Minibinder design against a Streptomyces cellulose binding domain-containing protein

Target sequence: MVTEWPEGFKAAVTLTSRKALDDWRVTWTFRDSQRVTQMWDGEFTQAGAKVTATAADYNKRVKAGGSLSVGFLGTWNDGNRPPGAFTLNGRPCAD

Starting binder: SIDLREAKEAVEAIARRLFPSPDVKVHVVALRDPKGNIVFDILLLVREGRGNRGFEFVFTVPDPN

Predicted starting complex, target first:
Amino acid sequence: MVTEWPEGFKAAVTLTSRKALDDWRVTWTFRDSQRVTQMWDGEFTQAGAKVTATAADYNKRVKAGGSLSVGFLGTWNDGNRPPGAFTLNGRPCAD
Amino acid sequence: SIDLREAKEAVEAIARRLFPSPDVKVHVVALRDPKGNIVFDILLLVREGRGNRGFEFVFTVPDPN
């Protein structure tokens, strides 16, 4: 889900895990010049186009078949295509 | 008609006075919908250990012009 305005956007990333997790780390790669500026339900770092999102203290445990999610604000310039190359705990994600 | 920038700033100011704690960050986006109403998307980010919990409030206000 993405909400856009001039040079800004709000989005969420939701993933489902088949395995139970005690902690999680998600990465994705933006396709345009997007930068994350704020994140909730997780913490972020960004190197170039690649964002790393890590669990907050209160949502780091995920039951088998459960979902994890982060929300974030970002900036964009000259395009805001959806990101790709999602990984969860170092493994590529389907979908 | 109402200036979106001024509306956004007014709502932000009110929210910051209501939630002055350094553990709460306020972000407000003001947009027009296709009918010309002003939609406020208010996001409160509340620090809780490692990470922030997000609370989102969305309000639509008619623009009389």
């Amino acid at each position: 889900m993405v909400t856009e305005w001039p040079e800004g956007f709000k989005a969420a990333v939701t993933l489902t895990s088949r395995k139970a997790l005690d902690d999680w780390r998600v990465t994705w790669t933006f396709r345009d010049s997007q930068r994350v500026t704020q994140m909730w339900d997780g913490e972020f770092t960004q190197a170039g186009a690649k964002v790393t999102a890590t669990a907050a203290d209160y949502n780091k445990r995920v039951k088998a078949g459960g979902s994890l999610s982060v929300g974030f604000l970002g900036t964009w310039n000259d395009g805001n295509r959806p990101p790709g190359a999602f990984t969860l705990n170092g493994r590529p994600c389907a979908d | 008609s109402i200036d979106l920038r001024e509306a956004k700033e007014a709502v932000e100011a009110i929210a910051r006075r209501l939630f002055p704690s350094p553990d709460v960050k306020v972000h407000v986006v003001a947009l027009r919908d296709p009918k010309g109403n002003i939609v406020f998307d208010i996001l409160l980010l509340v620090r809780e250990g490692r990470g922030n919990r997000g609370f989102e409030f969305v309000f639509t206000v008619p623009d009389p012009n």

All structures and changes in binding described here were computed, not measured in the lab.

1. The first variant combined Val29Asn and Glu56Asp. The binder's Val29, on its first strand, rested against target Trp5, and its Glu56, on the third strand, formed a salt bridge with target Lys10. The variant scored below the starting design, which remained the working design. No reliable bound arrangement emerged. A polar amide may suit the tryptophan poorly, and the shorter acid may not reach the lysine, but the two effects could not be separated.

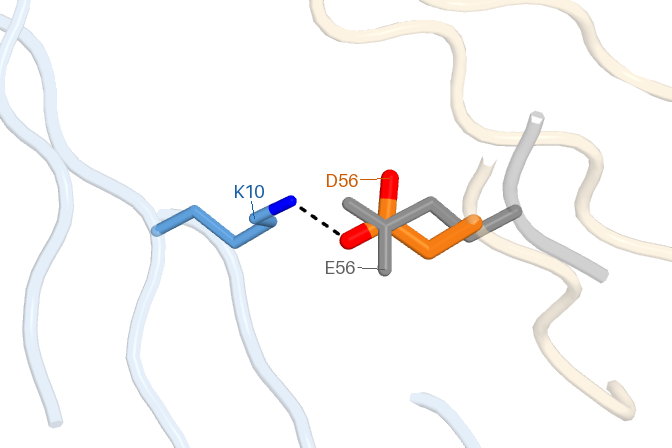
Glu56Asp beside target Lys10, with the old side chain in gray, the new one in orange and target residues in blue. These views use one predicted model apiece and draw its polar contacts as dashes; the text counts only contacts that most of the models share.

2. Gly51Met added a long side chain to the third strand, where the glycine only grazed target Glu43 and Ala56. The result was a predicted loss, and the swap was dropped. The binder's placement became uncertain, perhaps because methionine needed more room than this spot offered.

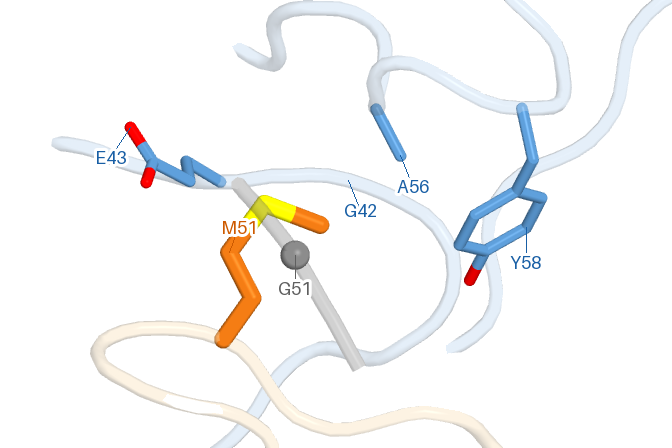
Gly51Met with target Gly42, Glu43, Ala56 and Tyr58.

3. Leu43Phe was paired with Glu56Leu. Leu43, on the binder's second strand, lay against target Trp40 and Leu73, while Glu56 bridged to target Lys10. The variant scored about level with the working design and was not kept. Phe43 retained both contacts and also reached Lys10, but Leu56 hardly met that lysine, and binder Arg50 lost its salt bridge with target Glu43. Extra packing may have offset the missing charge pairs.

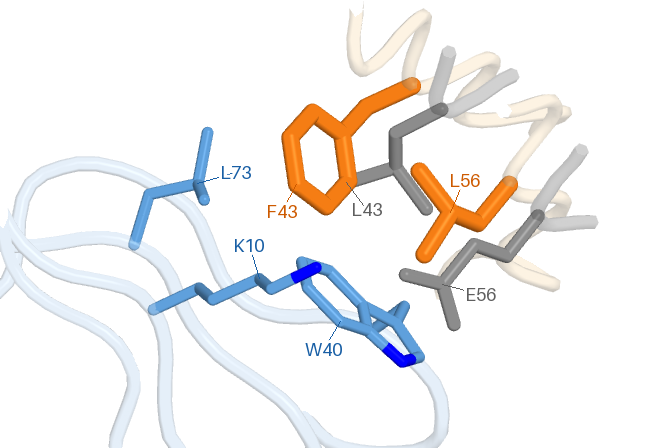
Leu43Phe and Glu56Leu with target Lys10, Trp40 and Leu73.

4. His27Phe and Asn52Tyr came next. His27, on the first strand, touched target Gln38 and Leu73. Asn52, on the third, used its backbone to hydrogen-bond with target Tyr58 and the backbone of target Asp41. The pair gave a predicted gain and entered the working design. Both new residues kept those contacts. Binder Gly54 gained a backbone hydrogen bond to target Asp41, while binder Arg50 and Arg53 lost theirs to target Asp57 and Tyr58, respectively. The less polar rings may have suited this surface better, though neither swap could be credited alone.

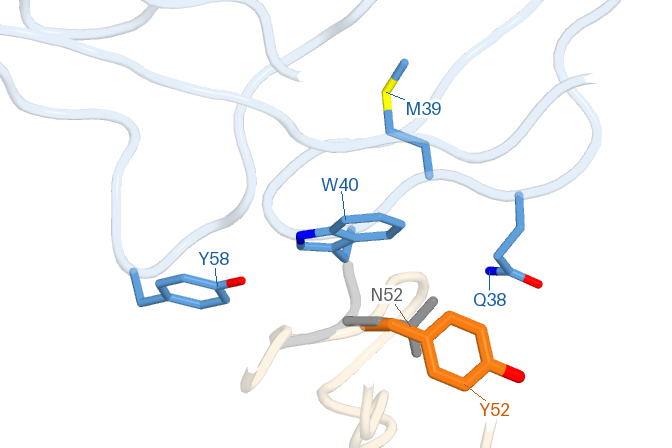
Asn52Tyr with target Gln38, Met39, Trp40 and Tyr58.

5. Arg50Lys exchanged one positive residue for another in a binder loop, where the arginine by now only brushed target Glu43. There was no appreciable predicted change, so arginine stayed. Lysine made the same faint contact, suggesting that either basic side chain could serve here.

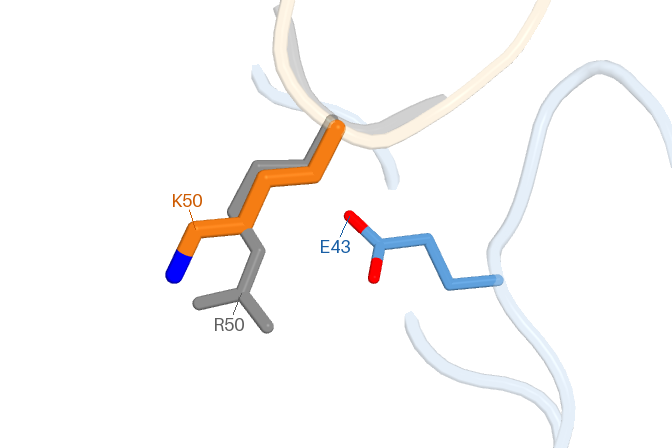
Arg50Lys beside target Glu43.

6. Tyr52Val and Arg53Tyr altered neighbours on the third strand. Tyr52 made backbone hydrogen bonds to target Asp41 and Tyr58, and Arg53 leaned on that same tyrosine. This variant scored far below the working design and was discarded. It had no dependable docked position. Removing one ring and adding another next door may have disturbed the strand's fit, with either swap possibly responsible.

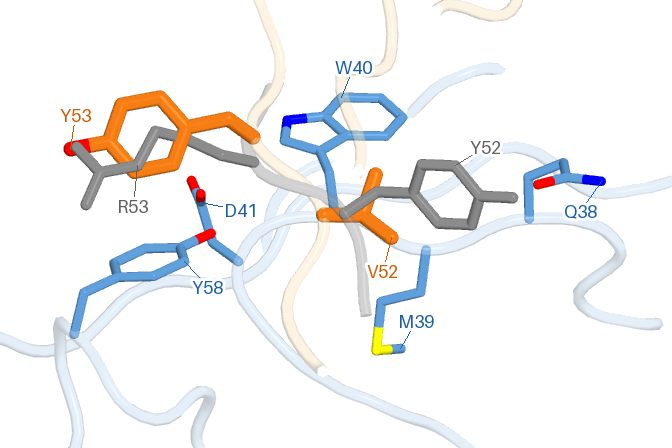
Tyr52Val and Arg53Tyr with target Gln38, Trp40, Asp41 and Tyr58.

7. Leu45Lys put a charge on the second strand, where the leucine nestled against target Gln38 and Trp40. A large predicted loss followed, and leucine was retained. The binder could no longer be placed with confidence. Covering the tryptophan probably called for a nonpolar side chain, since burying a lysine's charge is costly.

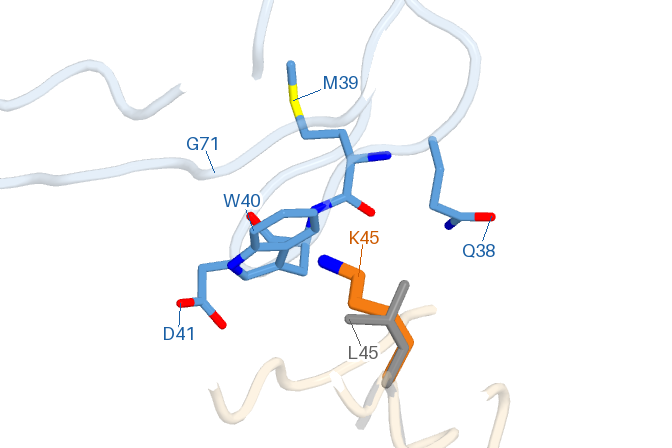
Leu45Lys laid onto the earlier design's pose, with target Gln38, Trp40 and Asp41.

8. Phe27Leu replaced the ring that contacted target Gln38 and Leu73. The variant scored about the same as the working design, which kept phenylalanine. Leu27 touched only Leu73. Elsewhere, binder Leu43 lost contact with Leu73 and binder Tyr52 picked up target Trp40. Position 27 seemed to tolerate either hydrophobic side chain.

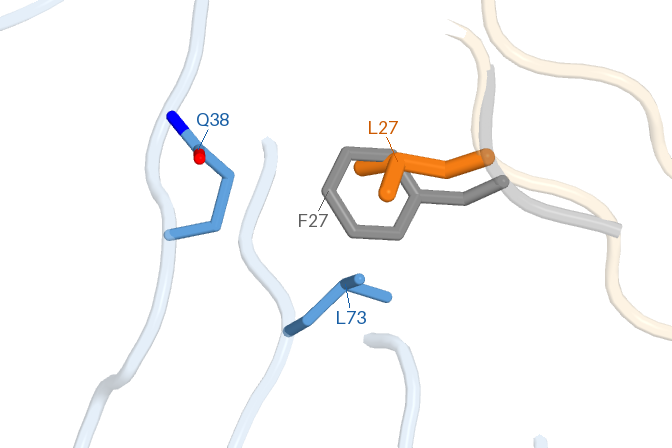
Phe27Leu with target Gln38 and Leu73.

9. Tyr52Phe removed the hydroxyl from a residue whose backbone bonded to target Asp41 and Tyr58. Predicted binding was essentially unchanged, and tyrosine remained. Phe52 preserved both hydrogen bonds, so the hydroxyl appeared to add little.

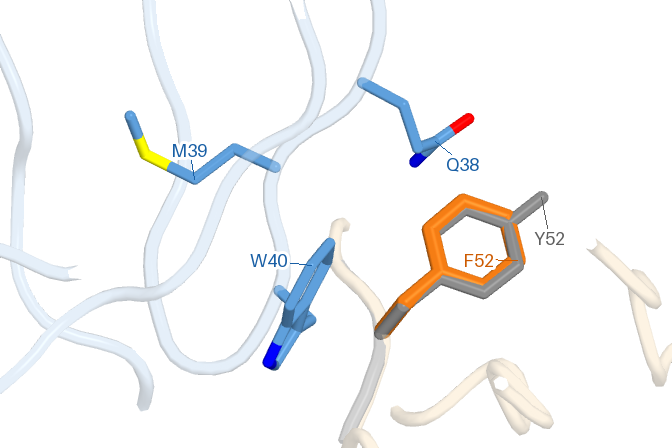
Tyr52Phe with target Gln38, Met39 and Trp40.

10. Phe27Leu returned alongside Glu56Ala, changing the residue against target Gln38 and Leu73 and the acid paired with target Lys10. The combination scored below the working design and was set aside. Leu27 again reached only Leu73, binder Leu43 again lost that contact, and Ala56 made no lasting contact with the target. Because Phe27Leu alone had been neutral, the missing salt bridge was the likelier cause.

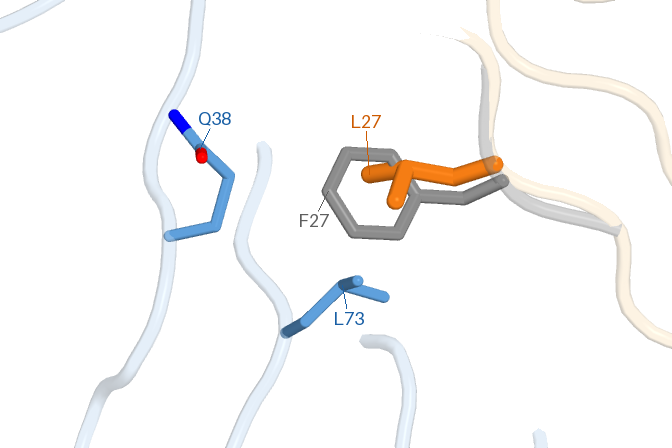
Phe27Leu with target Gln38 and Leu73.

11. Gly51Ala added a methyl group where the glycine made only glancing contact with target Glu43. It scored above the working design and was carried forward. Ala51 settled against target Ala56, and binder Tyr52 gained contact with target Trp40. A methyl probably filled a space too small for the methionine tried earlier, and may also have stiffened the backbone.

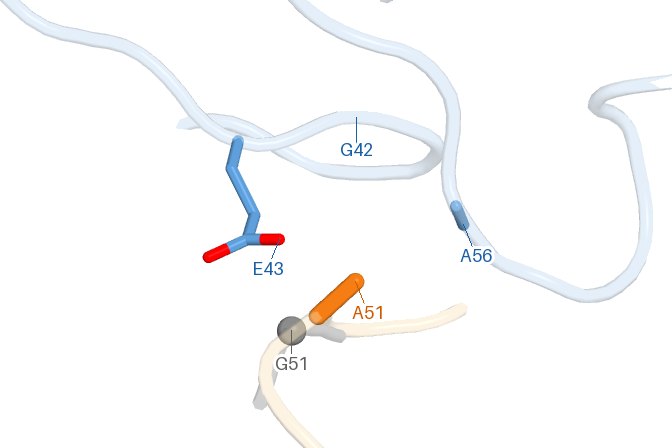
Gly51Ala with target Gly42, Glu43 and Ala56.

12. Arg50Glu was combined with Ala51Met. Arg50 lightly touched target Glu43, and Ala51 sat against target Ala56. The predicted loss was large, and neither swap was kept. Glu50 brought a negative charge close to target Glu43, while Met51 pressed on target Gly42, Glu43, Ala55 and Ala56. Binder Tyr52 gained contact with target Gln38 but lost its hydrogen bond to Tyr58, and binder Phe27 came away from Gln38. Repulsion and crowding may both have contributed.

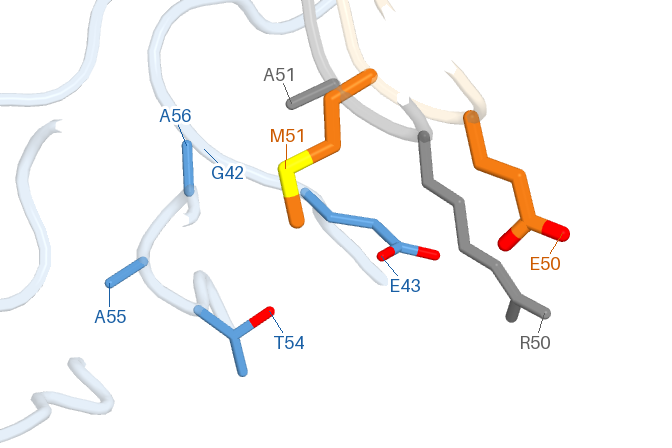
Arg50Glu and Ala51Met with target Gly42, Glu43, Ala55 and Ala56.

13. Gly54Pro changed a third-strand glycine whose backbone hydrogen-bonded to target Asp41. This brought a predicted gain, and proline joined the working design. The hydrogen bond was gone, but the new ring lay against target Trp40 and Asp41. Nonpolar contact with the tryptophan and a more rigid backbone plausibly outweighed the lost bond.

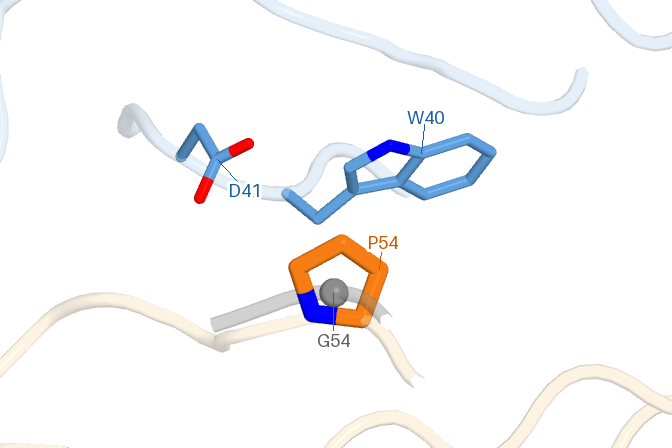
Gly54Pro with target Trp40 and Asp41.

14. Glu56Ile substituted a branched hydrophobic residue for the salt-bridge partner of target Lys10. The variant scored below the working design, so glutamate stayed. Ile56 scarcely reached the lysine. As with leucine and alanine here, the charge pair disappeared, and this time there was no second swap that might compensate.

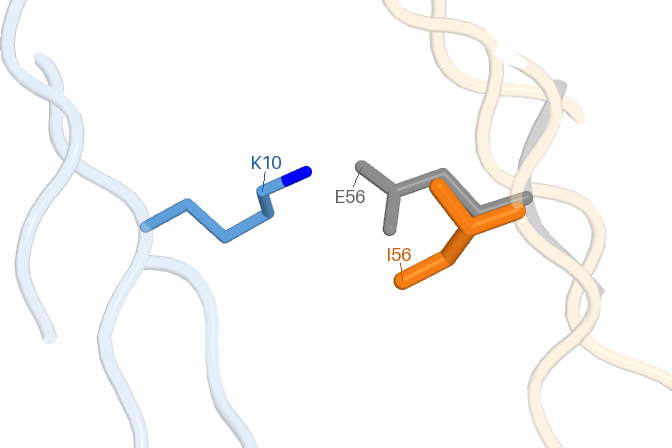
Glu56Ile beside target Lys10.

15. Tyr52Leu removed the ring that now rested on target Trp40, at the position with backbone bonds to target Asp41 and Tyr58. It was rejected after a predicted loss. Leu52 kept all these contacts, so they did not explain the result. Given that phenylalanine had been tolerated, a flat aromatic ring may have fitted better than a branched chain.

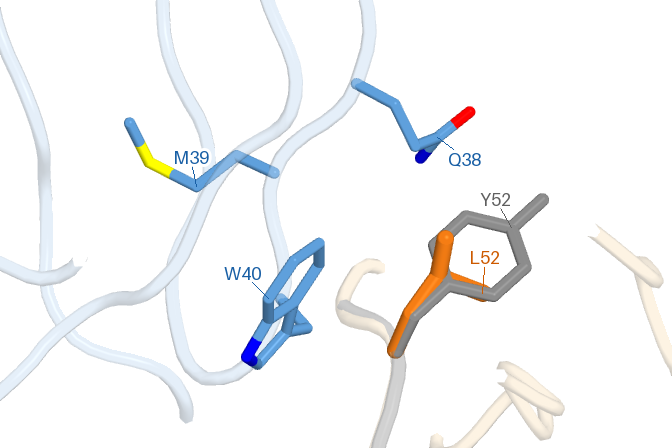
Tyr52Leu with target Gln38, Met39 and Trp40.

16. Lys8Arg and Val29Ile were made together. Lys8, in the binder's helix, had no persistent contact with the target, whereas Val29 touched target Trp5. The variant scored above its parent and became the working design. Arg8 also stayed clear of the interface, while Ile29 kept Trp5 and extended to target Lys10. The extra nonpolar reach was a plausible reason, although neither swap was tested alone.

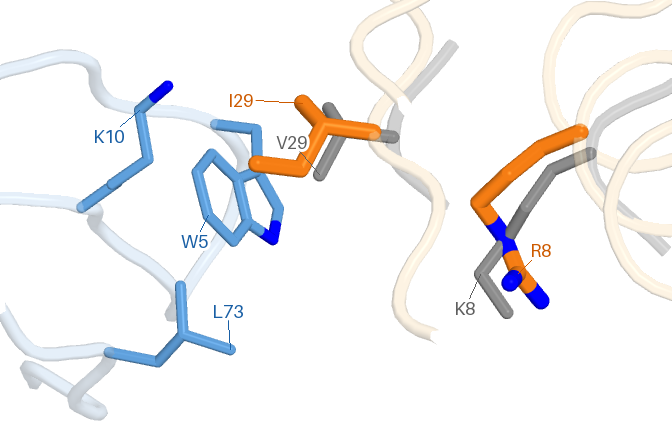
Val29Ile and Lys8Arg, with target Trp5, Lys10 and Leu73.

17. Glu56Asp, this time by itself, shortened the acid that paired with target Lys10 by one carbon. It scored far below the working design and was not adopted. No trustworthy bound arrangement was found. Aspartate may have been too short for the salt bridge, though that alone would not explain why its predicted loss exceeded isoleucine's. It also tends to favor strands less.

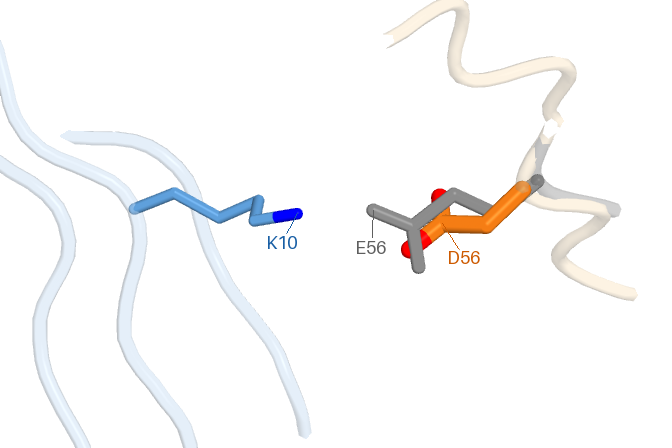
Glu56Asp laid onto the earlier design's pose, beside target Lys10.

The best design overall was variant 16, carrying Lys8Arg, His27Phe, Val29Ile, Gly51Ala, Asn52Tyr and Gly54Pro. It scored far above the starting design and had a confidently predicted interface.

Final binder: SIDLREAREAVEAIARRLFPSPDVKVFVIALRDPKGNIVFDILLLVREGRAYRPFEFVFTVPDPN

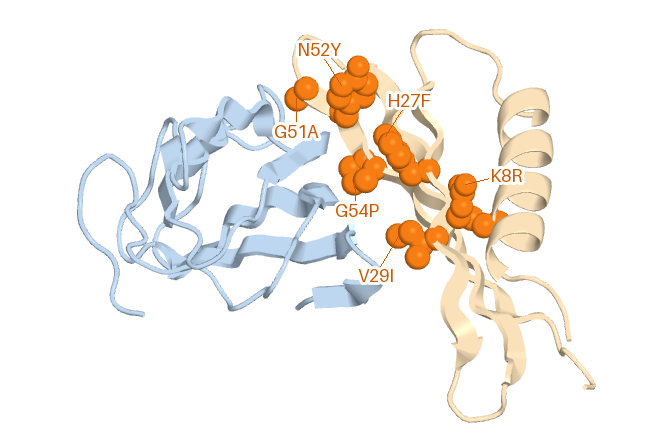
The final complex, with the target in pale blue, the binder in pale orange and side chains that differ from the start as orange spheres.

For this target, the predictions favored a largely nonpolar sheet face. Binder Leu43, Leu45, an aromatic residue at 52 and Pro54 covered target Trp40, with the backbone at 52 bonded to target Asp41 and Tyr58. Binder Ile29 and Leu31 met target Trp5, and phenylalanine or leucine at 27 met target Leu73. Position 51 did best with a small alanine against target Gly42 and Ala56.

Around this patch, the predictions favored glutamate at binder position 56, which joined binder Asp41 in pairing with target Lys10, and accepted arginine or lysine at 50 near target Glu43. Binder Lys25 hydrogen-bonded to target Gln38, and binder Glu48 and Arg53 lay against target Tyr58, though none was varied alone. The swaps to avoid, on these predictions, were lysine at 45, methionine at 51, leucine at 52, and aspartate, isoleucine or probably alanine at 56. Asparagine at 29, glutamate at 50, and valine at 52 with tyrosine at 53 were also suspect, but appeared only in paired swaps.